Refining a minibinder against a PsbP C-terminal domain-containing protein

The target is a PsbP C-terminal domain-containing protein from a Planctomycetota bacterium.

Target sequence: MRKARLLFVVFTLLIGCGGSPPGVTEGLGFAIRMPPGWEIKQCNDDVVVALQPKESKDDNFRENVSVVVEDVKEGTELDEYVKRRVRDMKRLSEEFYLWGNSRATLDGMPARRLVYSITFAGIRCKCLAFIALRGSHGYVLTCAAQPHRFDQLFPMFKKCVESFRFK

Starting binder sequence: MNAALAIMRILLIAIYPDKPDIVDKRMEKIEKILKAYEELEGNGGLSEEDEEELAEMMAAMLEEEEEEEEQ

Modelled complex:
Amino acid sequence: MRKARLLFVVFTLLIGCGGSPPGVTEGLGFAIRMPPGWEIKQCNDDVVVALQPKESKDDNFRENVSVVVEDVKEGTELDEYVKRRVRDMKRLSEEFYLWGNSRATLDGMPARRLVYSITFAGIRCKCLAFIALRGSHGYVLTCAAQPHRFDQLFPMFKKCVESFRFK
Amino acid sequence: MNAALAIMRILLIAIYPDKPDIVDKRMEKIEKILKAYEELEGNGGLSEEDEEELAEMMAAMLEEEEEEEEQ
Repeated sequence: MRKARLLFVVFTLLIGCGGSPPGVTEGLGFAIRMPPGWEIKQCNDDVVVALQPKESKDDNFRENVSVVVEDVKEGTELDEYVKRRVRDMKRLSEEFYLWGNSRATLDGMPARRLVYSITFAGIRCKCLAFIALRGSHGYVLTCAAQPHRFDQLFPMFKKCVESFRFK
Repeated sequence: MNAALAIMRILLIAIYPDKPDIVDKRMEKIEKILKAYEELEGNGGLSEEDEEELAEMMAAMLEEEEEEEEQ
């Protein structure tokens, strides 16, 4: 009787642990509310992306919000981590312009807020990013749009950033 | 995976959302380029000429693949 109850409770807990609250997307060590109606993709274990639905045939870039989690050495300095990742993005792009780099918070943790333009695969986009370290993980939240759509989407990007939570 | 590489993959997915083979092929080349930067740094640092040459190779490679995909 007790063994059957324990197995039932364990089985029920395992079944119930897989659900996310409506409108919340979860990944490794975080939760975020992606824009309503955007298509959610997971590209690999540590990457979650929400893509704007393609609304016209002239749309050659799907605006997106993403969270990337990578392993970092515990004790890594935030500014050093940001500097190295910005350097890597510059090296991998056709053009890169860093318009802003300022102190911020992400769910109350120290973060860097970046605004940059990047040209890659012949497409130019403007990005708002938040970079933070927590434990042995680096978190990069990026909101990307073509430059002429960025200002229109900025309020939605801000809401996504504000919804981010560490778990 | 390096977060810069992950961001580049996401940009490729945003451009080619229904073409995972193209995304994977381009990512393979991008990973090789970043590895080349890291190897040159490990061997005594990158000169300005090395960085410029690698950046030009990257741009040419991505442009060439873009033309192939339009066929």

All structures and binding effects described here are predicted by computation, not measured.

Round 1 applies Glu52Gln + Leu62Tyr to the starting binder and is predicted to be harmless. Binder position 52 stays off the interface. Leu62 rests against target Phe120, whereas the tyrosine only grazes target Glu94, Phe120 and Ala121. Mutations are carried forward only with a predicted gain, so the starting design remains the running best.

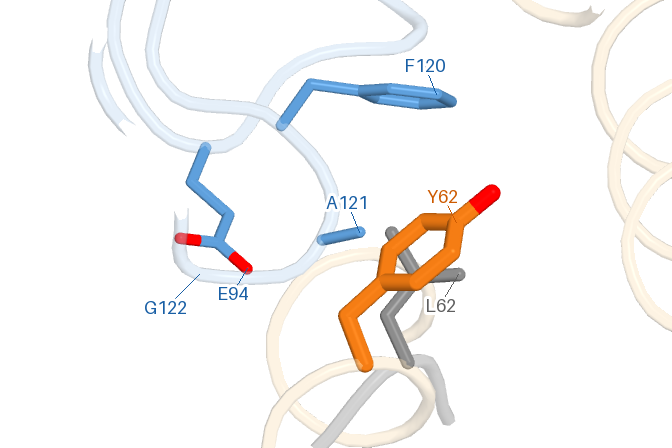
Leu62Tyr near target Glu94, Phe120, Ala121 and Gly122, with the old side chain gray, the new one orange and the target's residues blue. Throughout, dashed lines are the polar contacts of just the one model drawn; some don't hold up in repeat predictions, and the text doesn't count them.

Round 2, Met1Ser + Ile10Leu, leaves predicted binding about the same. Binder residue 1 is peripheral in either form. Leu10 keeps the isoleucine's contacts with target Val47 and Val49 but loses Ser66, suggesting that this hydrophobic patch accepts either branching pattern.

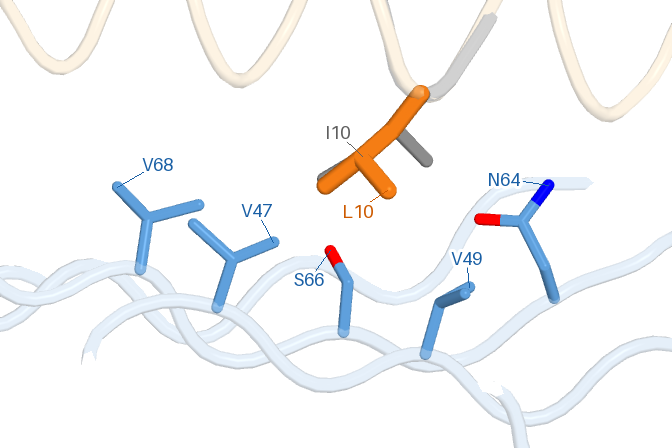
Ile10Leu among target Val47, Val49, Asn64, Ser66 and Val68.

In round 3, Arg26Lys + Met58Val is expected to make little difference. The lysine gives up a faint contact with target Ala121. Binder Met58 lies against target Leu92 and Phe120, while the shorter valine just reaches Arg91 and Leu92, so the methionine's length appears dispensable.

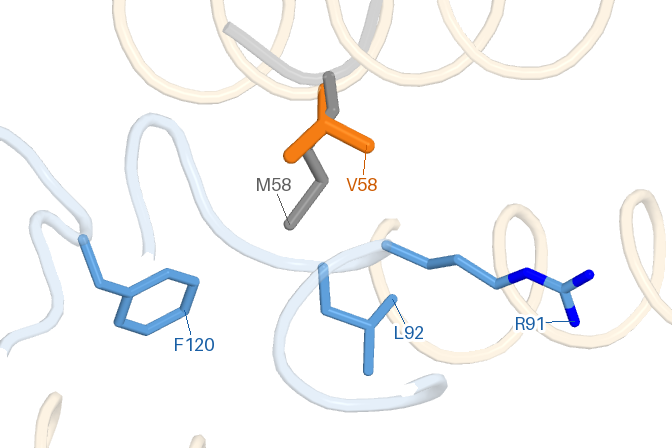
Met58Val beside target Arg91, Leu92 and Phe120.

Round 4 tries Ala4Gly + Leu5Asp + Arg9Met, a predicted loss. Gly4 loosens the alanine's contact with target Asp88, and Asp5 loses the leucine's light touch on target Leu92, although Met9 newly reaches target Cys43. Glycine may destabilize the binder's first helix, and aspartate may suit a hydrophobic neighbor poorly, but their effects cannot be separated.

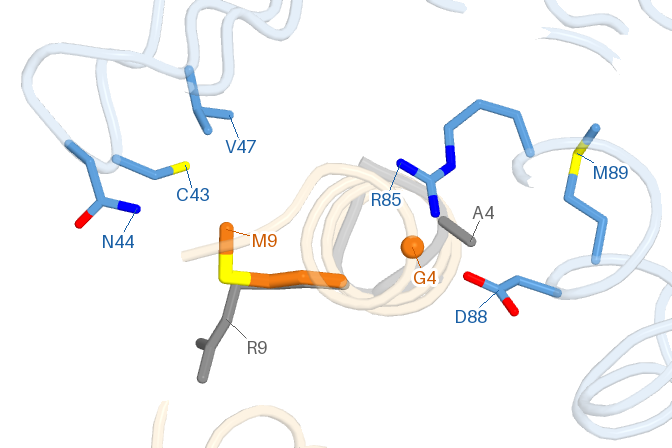
Ala4Gly and Arg9Met with target Cys43, Asn44, Val47, Arg85, Asp88 and Met89.

Ile7Val + Leu62Phe, in round 5, is predicted to be harmless. Valine, one carbon smaller than isoleucine, retains only a weak contact with target Met89. Binder Phe62 extends beyond target Phe120 to Glu94 and Ala121. The two changes could each be minor or could cancel out.

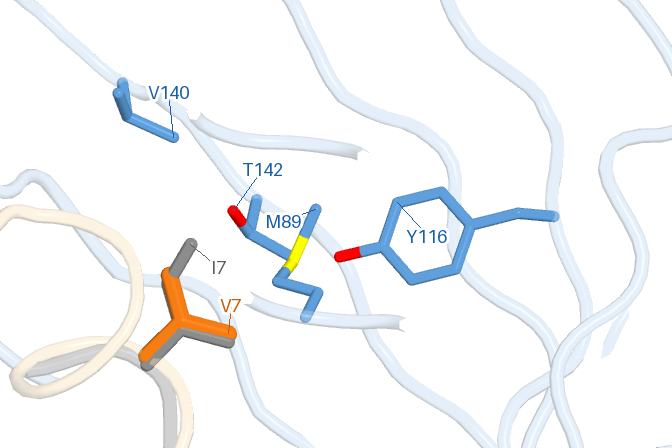
Ile7Val facing target Met89, Tyr116, Val140 and Thr142.

Round 6 brings Leu11Val + Glu66Tyr, with essentially no predicted change. Binder Leu11 sits among target Phe61, Ile118 and Phe120, and valine keeps only Phe120. Tyr66 loses the glutamate's glancing contacts with target Ala121 and Gly122. The contacts do not explain why the reduced packing is tolerated.

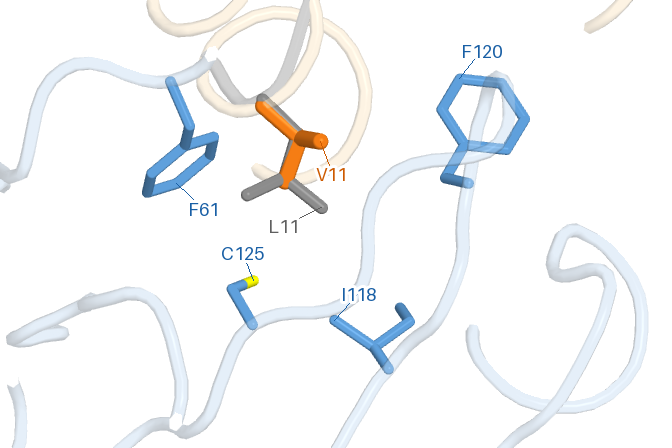
Leu11Val with target Phe61, Ile118, Phe120 and Cys125.

Round 7, Leu34Trp + Ala59Asn + Leu62Tyr, is expected neither to help nor to hurt. Trp34 adds target Arg91 to the leucine's contacts with Asp88 and Leu92, while Asn59 makes no lasting contact. Tyr62 now hydrogen-bonds to the backbone of target Leu92. However, binder Ile30 leaves target Leu92 and binder Met58 leaves target Phe120, perhaps offsetting these additions.

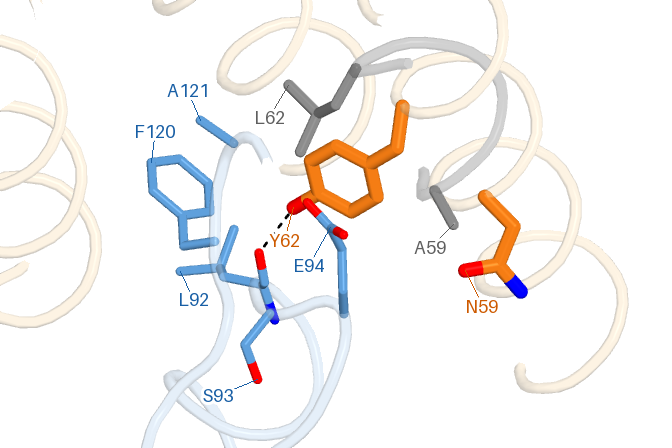
Leu62Tyr and Ala59Asn near target Leu92, Ser93, Glu94, Phe120 and Ala121.

In round 8, Ala4Ser + Arg9Met + Ile15Thr gives a large predicted loss. Ser4 gains hydrogen bonding to target Arg85, and Met9 stays clear of the target. Binder Ile15 touches target Phe61 and Ile123, but the smaller, polar threonine keeps only Ile123. The whole binder shifts, so the new hydrogen bonding may come at the expense of hydrophobic fit.

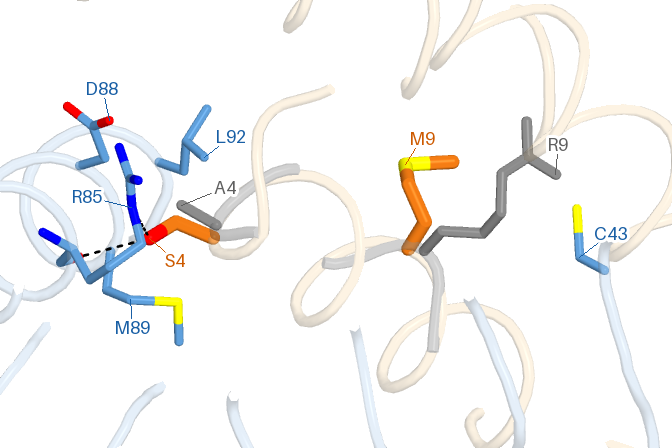
Ala4Ser and Arg9Met with target Cys43, Arg85, Asp88, Met89 and Leu92.

Round 9 combines Ala3Leu + Ile30Phe + Glu41Tyr and is expected to hurt. Leu3 keeps its backbone hydrogen bond to target Glu70 and adds contacts with Val68, Tyr81, Arg85 and Val140. Binder Phe30 loses target Phe120, and Tyr41 forfeits the glutamate's salt bridges to target Arg87 and Arg91. These losses plausibly outweigh the extra packing.

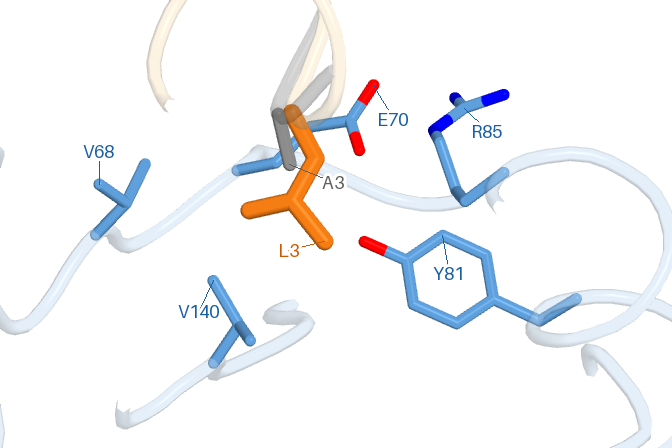
Ala3Leu among target Val68, Glu70, Tyr81, Arg85 and Val140.

Round 10, Met61Val + Leu62Tyr + Glu66Ile, is predicted to be helpful and becomes the running best. Neither Val61 nor Ile66 holds a contact with the target. Where Leu62 meets only target Phe120, the tyrosine also covers Glu94 and Ala121 and hydrogen-bonds to the target's Leu92 backbone. A ring with a polar tip seems suited to this mixed surface, but the same mutation brings no predicted gain in rounds 1 and 7, so credit belongs to the combination.

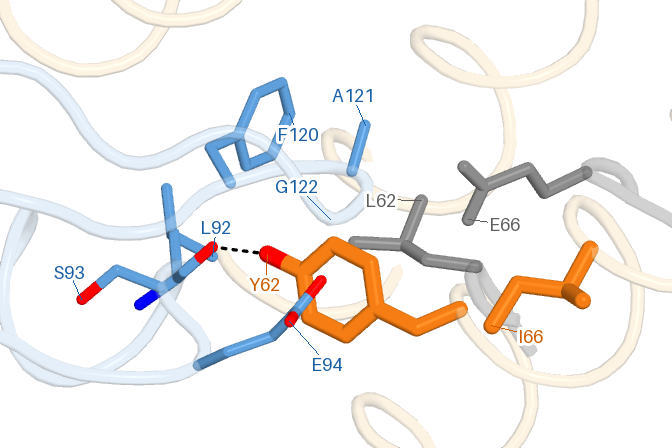
Leu62Tyr and Glu66Ile near target Leu92, Ser93, Glu94, Phe120, Ala121 and Gly122.

Round 11 adds Met1Pro + Met58Ile to that design for a predicted gain, and both mutations join the running best. Pro1 brushes target Asp46 as well as Glu70, and Ile58 contacts target Leu92 as the methionine does. Elsewhere, binder Ala4, Leu5 and Ile7 settle against target Met89, Leu92 and Val140, respectively, although some contacts lapse, including binder Pro17's hydrogen bond to target Lys41. The pair may act indirectly by seating the first helix better.

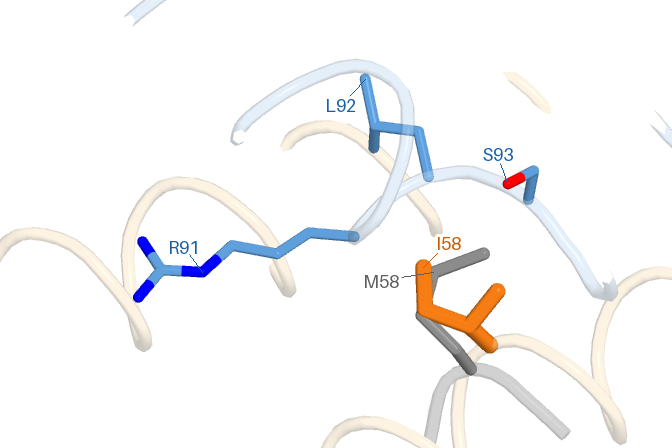
Met58Ile beside target Arg91, Leu92 and Ser93.

Ile7Thr + Glu48Asp + Leu54Gln, in round 12, is predicted to be harmful. Thr7 keeps target Met89 but loses Val140, and it brings a hydroxyl into hydrophobic surroundings. Binder positions 48 and 54 have no stable target contact before or after, though replacing Leu54 could disturb the binder's own fold.

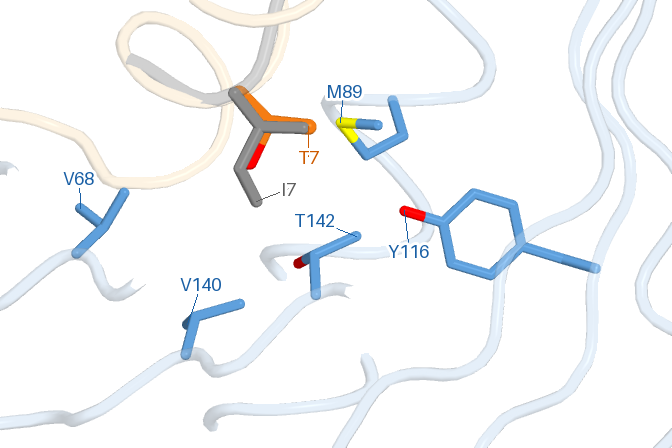
Ile7Thr facing target Val68, Met89, Tyr116, Val140 and Thr142.

Round 13 tries Leu5Tyr + Ile30Thr + Glu41Arg, which is expected to hurt badly. Binder positions 5 and 30 both slacken their hold on target Leu92. Arg41 removes the salt bridges to target Arg87 and Arg91, and its positive charge may repel them. As in round 9, positions 30 and 41 change together, so neither can take sole blame.

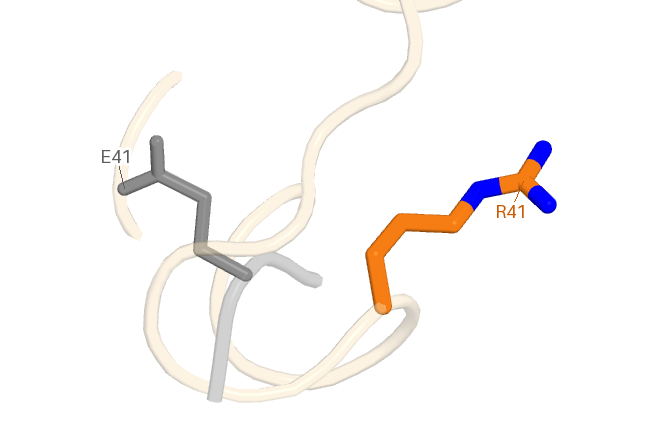
Glu41Arg, with the old binder overlaid on the new pose and no target residue near enough to draw.

In round 14, Leu46Tyr + Leu54Gln produces a predicted loss. Binder loop position 46 only skims target Arg91 in either form, and position 54 remains off the interface. Yet binder Ala4, Leu5 and Ile7 lose the contacts gained in round 11. Since round 12 also includes Leu54Gln, an indirect effect through the binder's fold is plausible, though unproven.

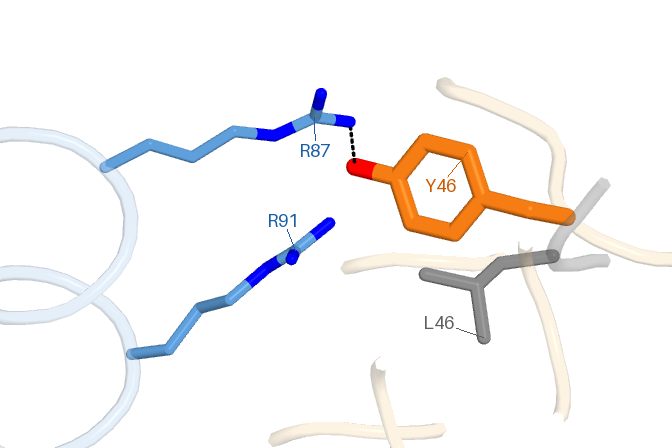
Leu46Tyr near target Arg87 and Arg91.

Round 15, Leu34Phe + Glu69Ala, is predicted to be harmless. Phe34 keeps the leucine's contacts with target Asp88 and Leu92 but releases Arg91, which forms a possibly compensating salt bridge with binder Glu51. Position 69 stays away from the target.

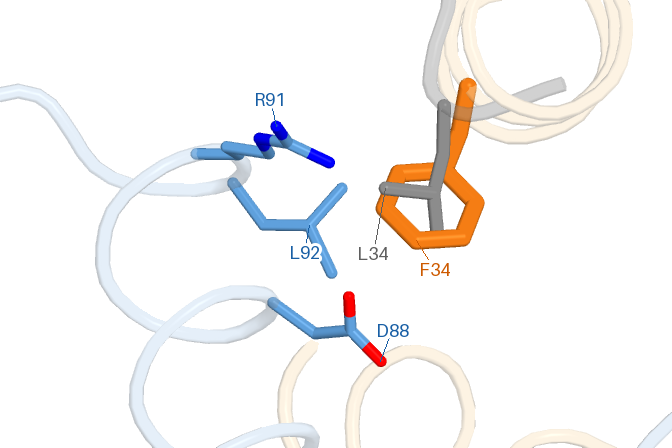
Leu34Phe beside target Asp88, Arg91 and Leu92.

Round 16 tests Leu34Phe + Ala59Asn, and predicted binding is again little changed. The phenylalanine keeps the same partners as in round 15. Asn59 lightly touches target Ser93 in addition to Glu94, apparently too weakly to matter.

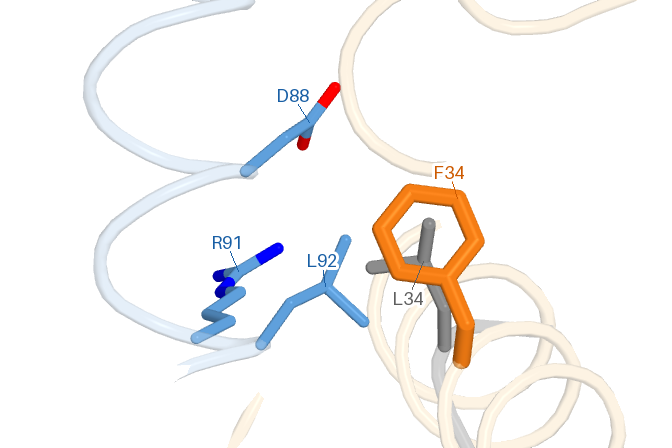
Leu34Phe with target Asp88, Arg91 and Leu92.

In round 17, Ala4Gly + Ala14Leu + Asp18Glu is predicted to be very harmful. Binder Ala14 nestles against target Phe61 and forms a backbone-to-backbone hydrogen bond with Arg62. Leucine loses both and meets target Leu51 and Asn64 instead, suggesting that its bulk holds the backbones apart. Gly4 also weakens contact with target Asp88 and Met89, while position 18 stays off the interface.

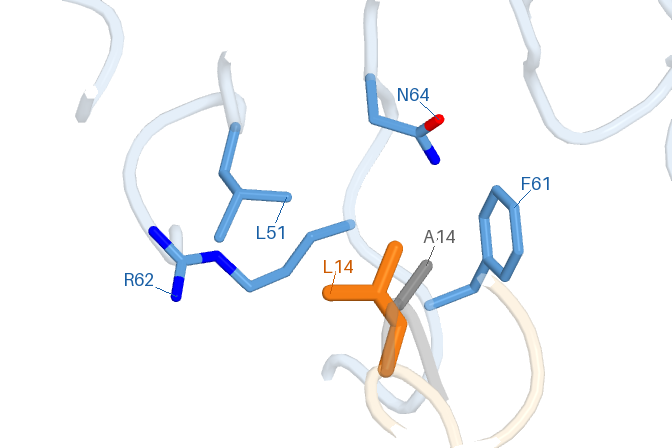
Ala14Leu among target Leu51, Phe61, Arg62 and Asn64.

Round 18, Leu34Phe + Lys35Asn + Glu48Asp, is expected to be neutral. Target Arg91 again trades its contact with binder position 34 for a salt bridge with binder Glu51, and positions 35 and 48 do not engage the target. This makes Glu48Asp an unlikely cause of the predicted loss in round 12.

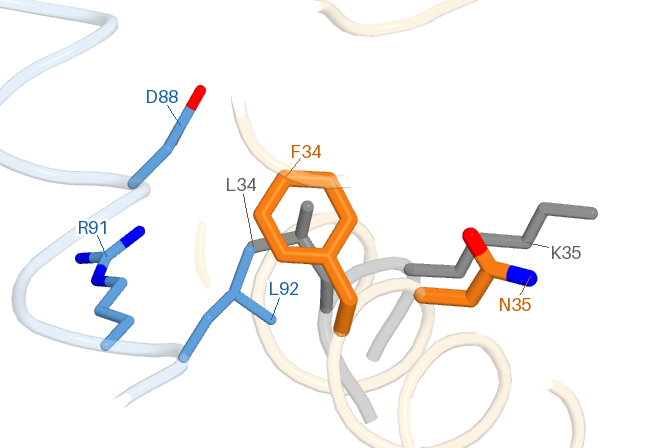
Leu34Phe and Lys35Asn near target Asp88, Arg91 and Leu92.

The best design overall comes from round 11 and carries Met1Pro + Met58Ile + Met61Val + Leu62Tyr + Glu66Ile. It shows a large predicted gain over the start, and its interface is modelled with confidence.

Final binder sequence: PNAALAIMRILLIAIYPDKPDIVDKRMEKIEKILKAYEELEGNGGLSEEDEEELAEMIAAVYEEEIEEEEQ

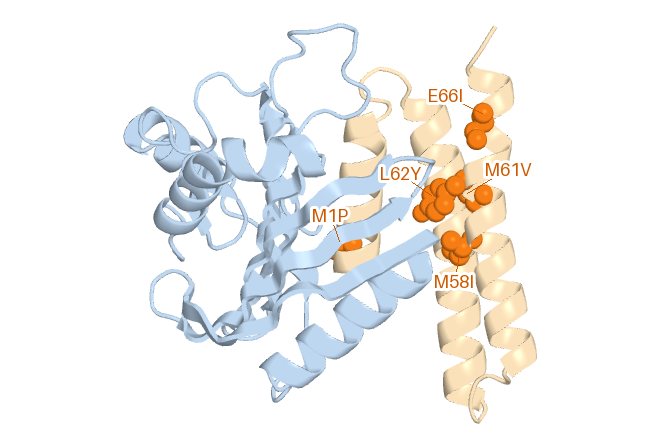
The final complex, with the target pale blue, the binder pale orange and the side chains that differ from the start as orange spheres.

The predictions favor a binder whose first helix presents a hydrophobic face. Ile7 meets target Met89 and Val140, Ile10 meets target Val47 and Val49, and binder Met8, Leu11, Leu12 and Ile15 cover the patch around target Phe61 and Phe120. Small alanines appear to suit binder positions 4 and 14, the latter allowing a backbone hydrogen bond to target Arg62.

Around target Leu92, the predictions favor hydrophobic side chains at binder positions 5, 30, 34 and 58, with room for an aromatic ring at 34. They also favor an acidic residue at 41 opposite target Arg87 and Arg91. Binder Tyr62 is favored together with Val61 and Ile66, as is Pro1 together with Ile58.

Modest hydrophobic swaps at binder positions 7, 10 and 11 appear tolerated. The changes to avoid, each seen only alongside other mutations, are glycine or serine at 4, bulk at 14, polar replacements at 5, 7, 15, 30 or 54, and loss of the negative charge at 41.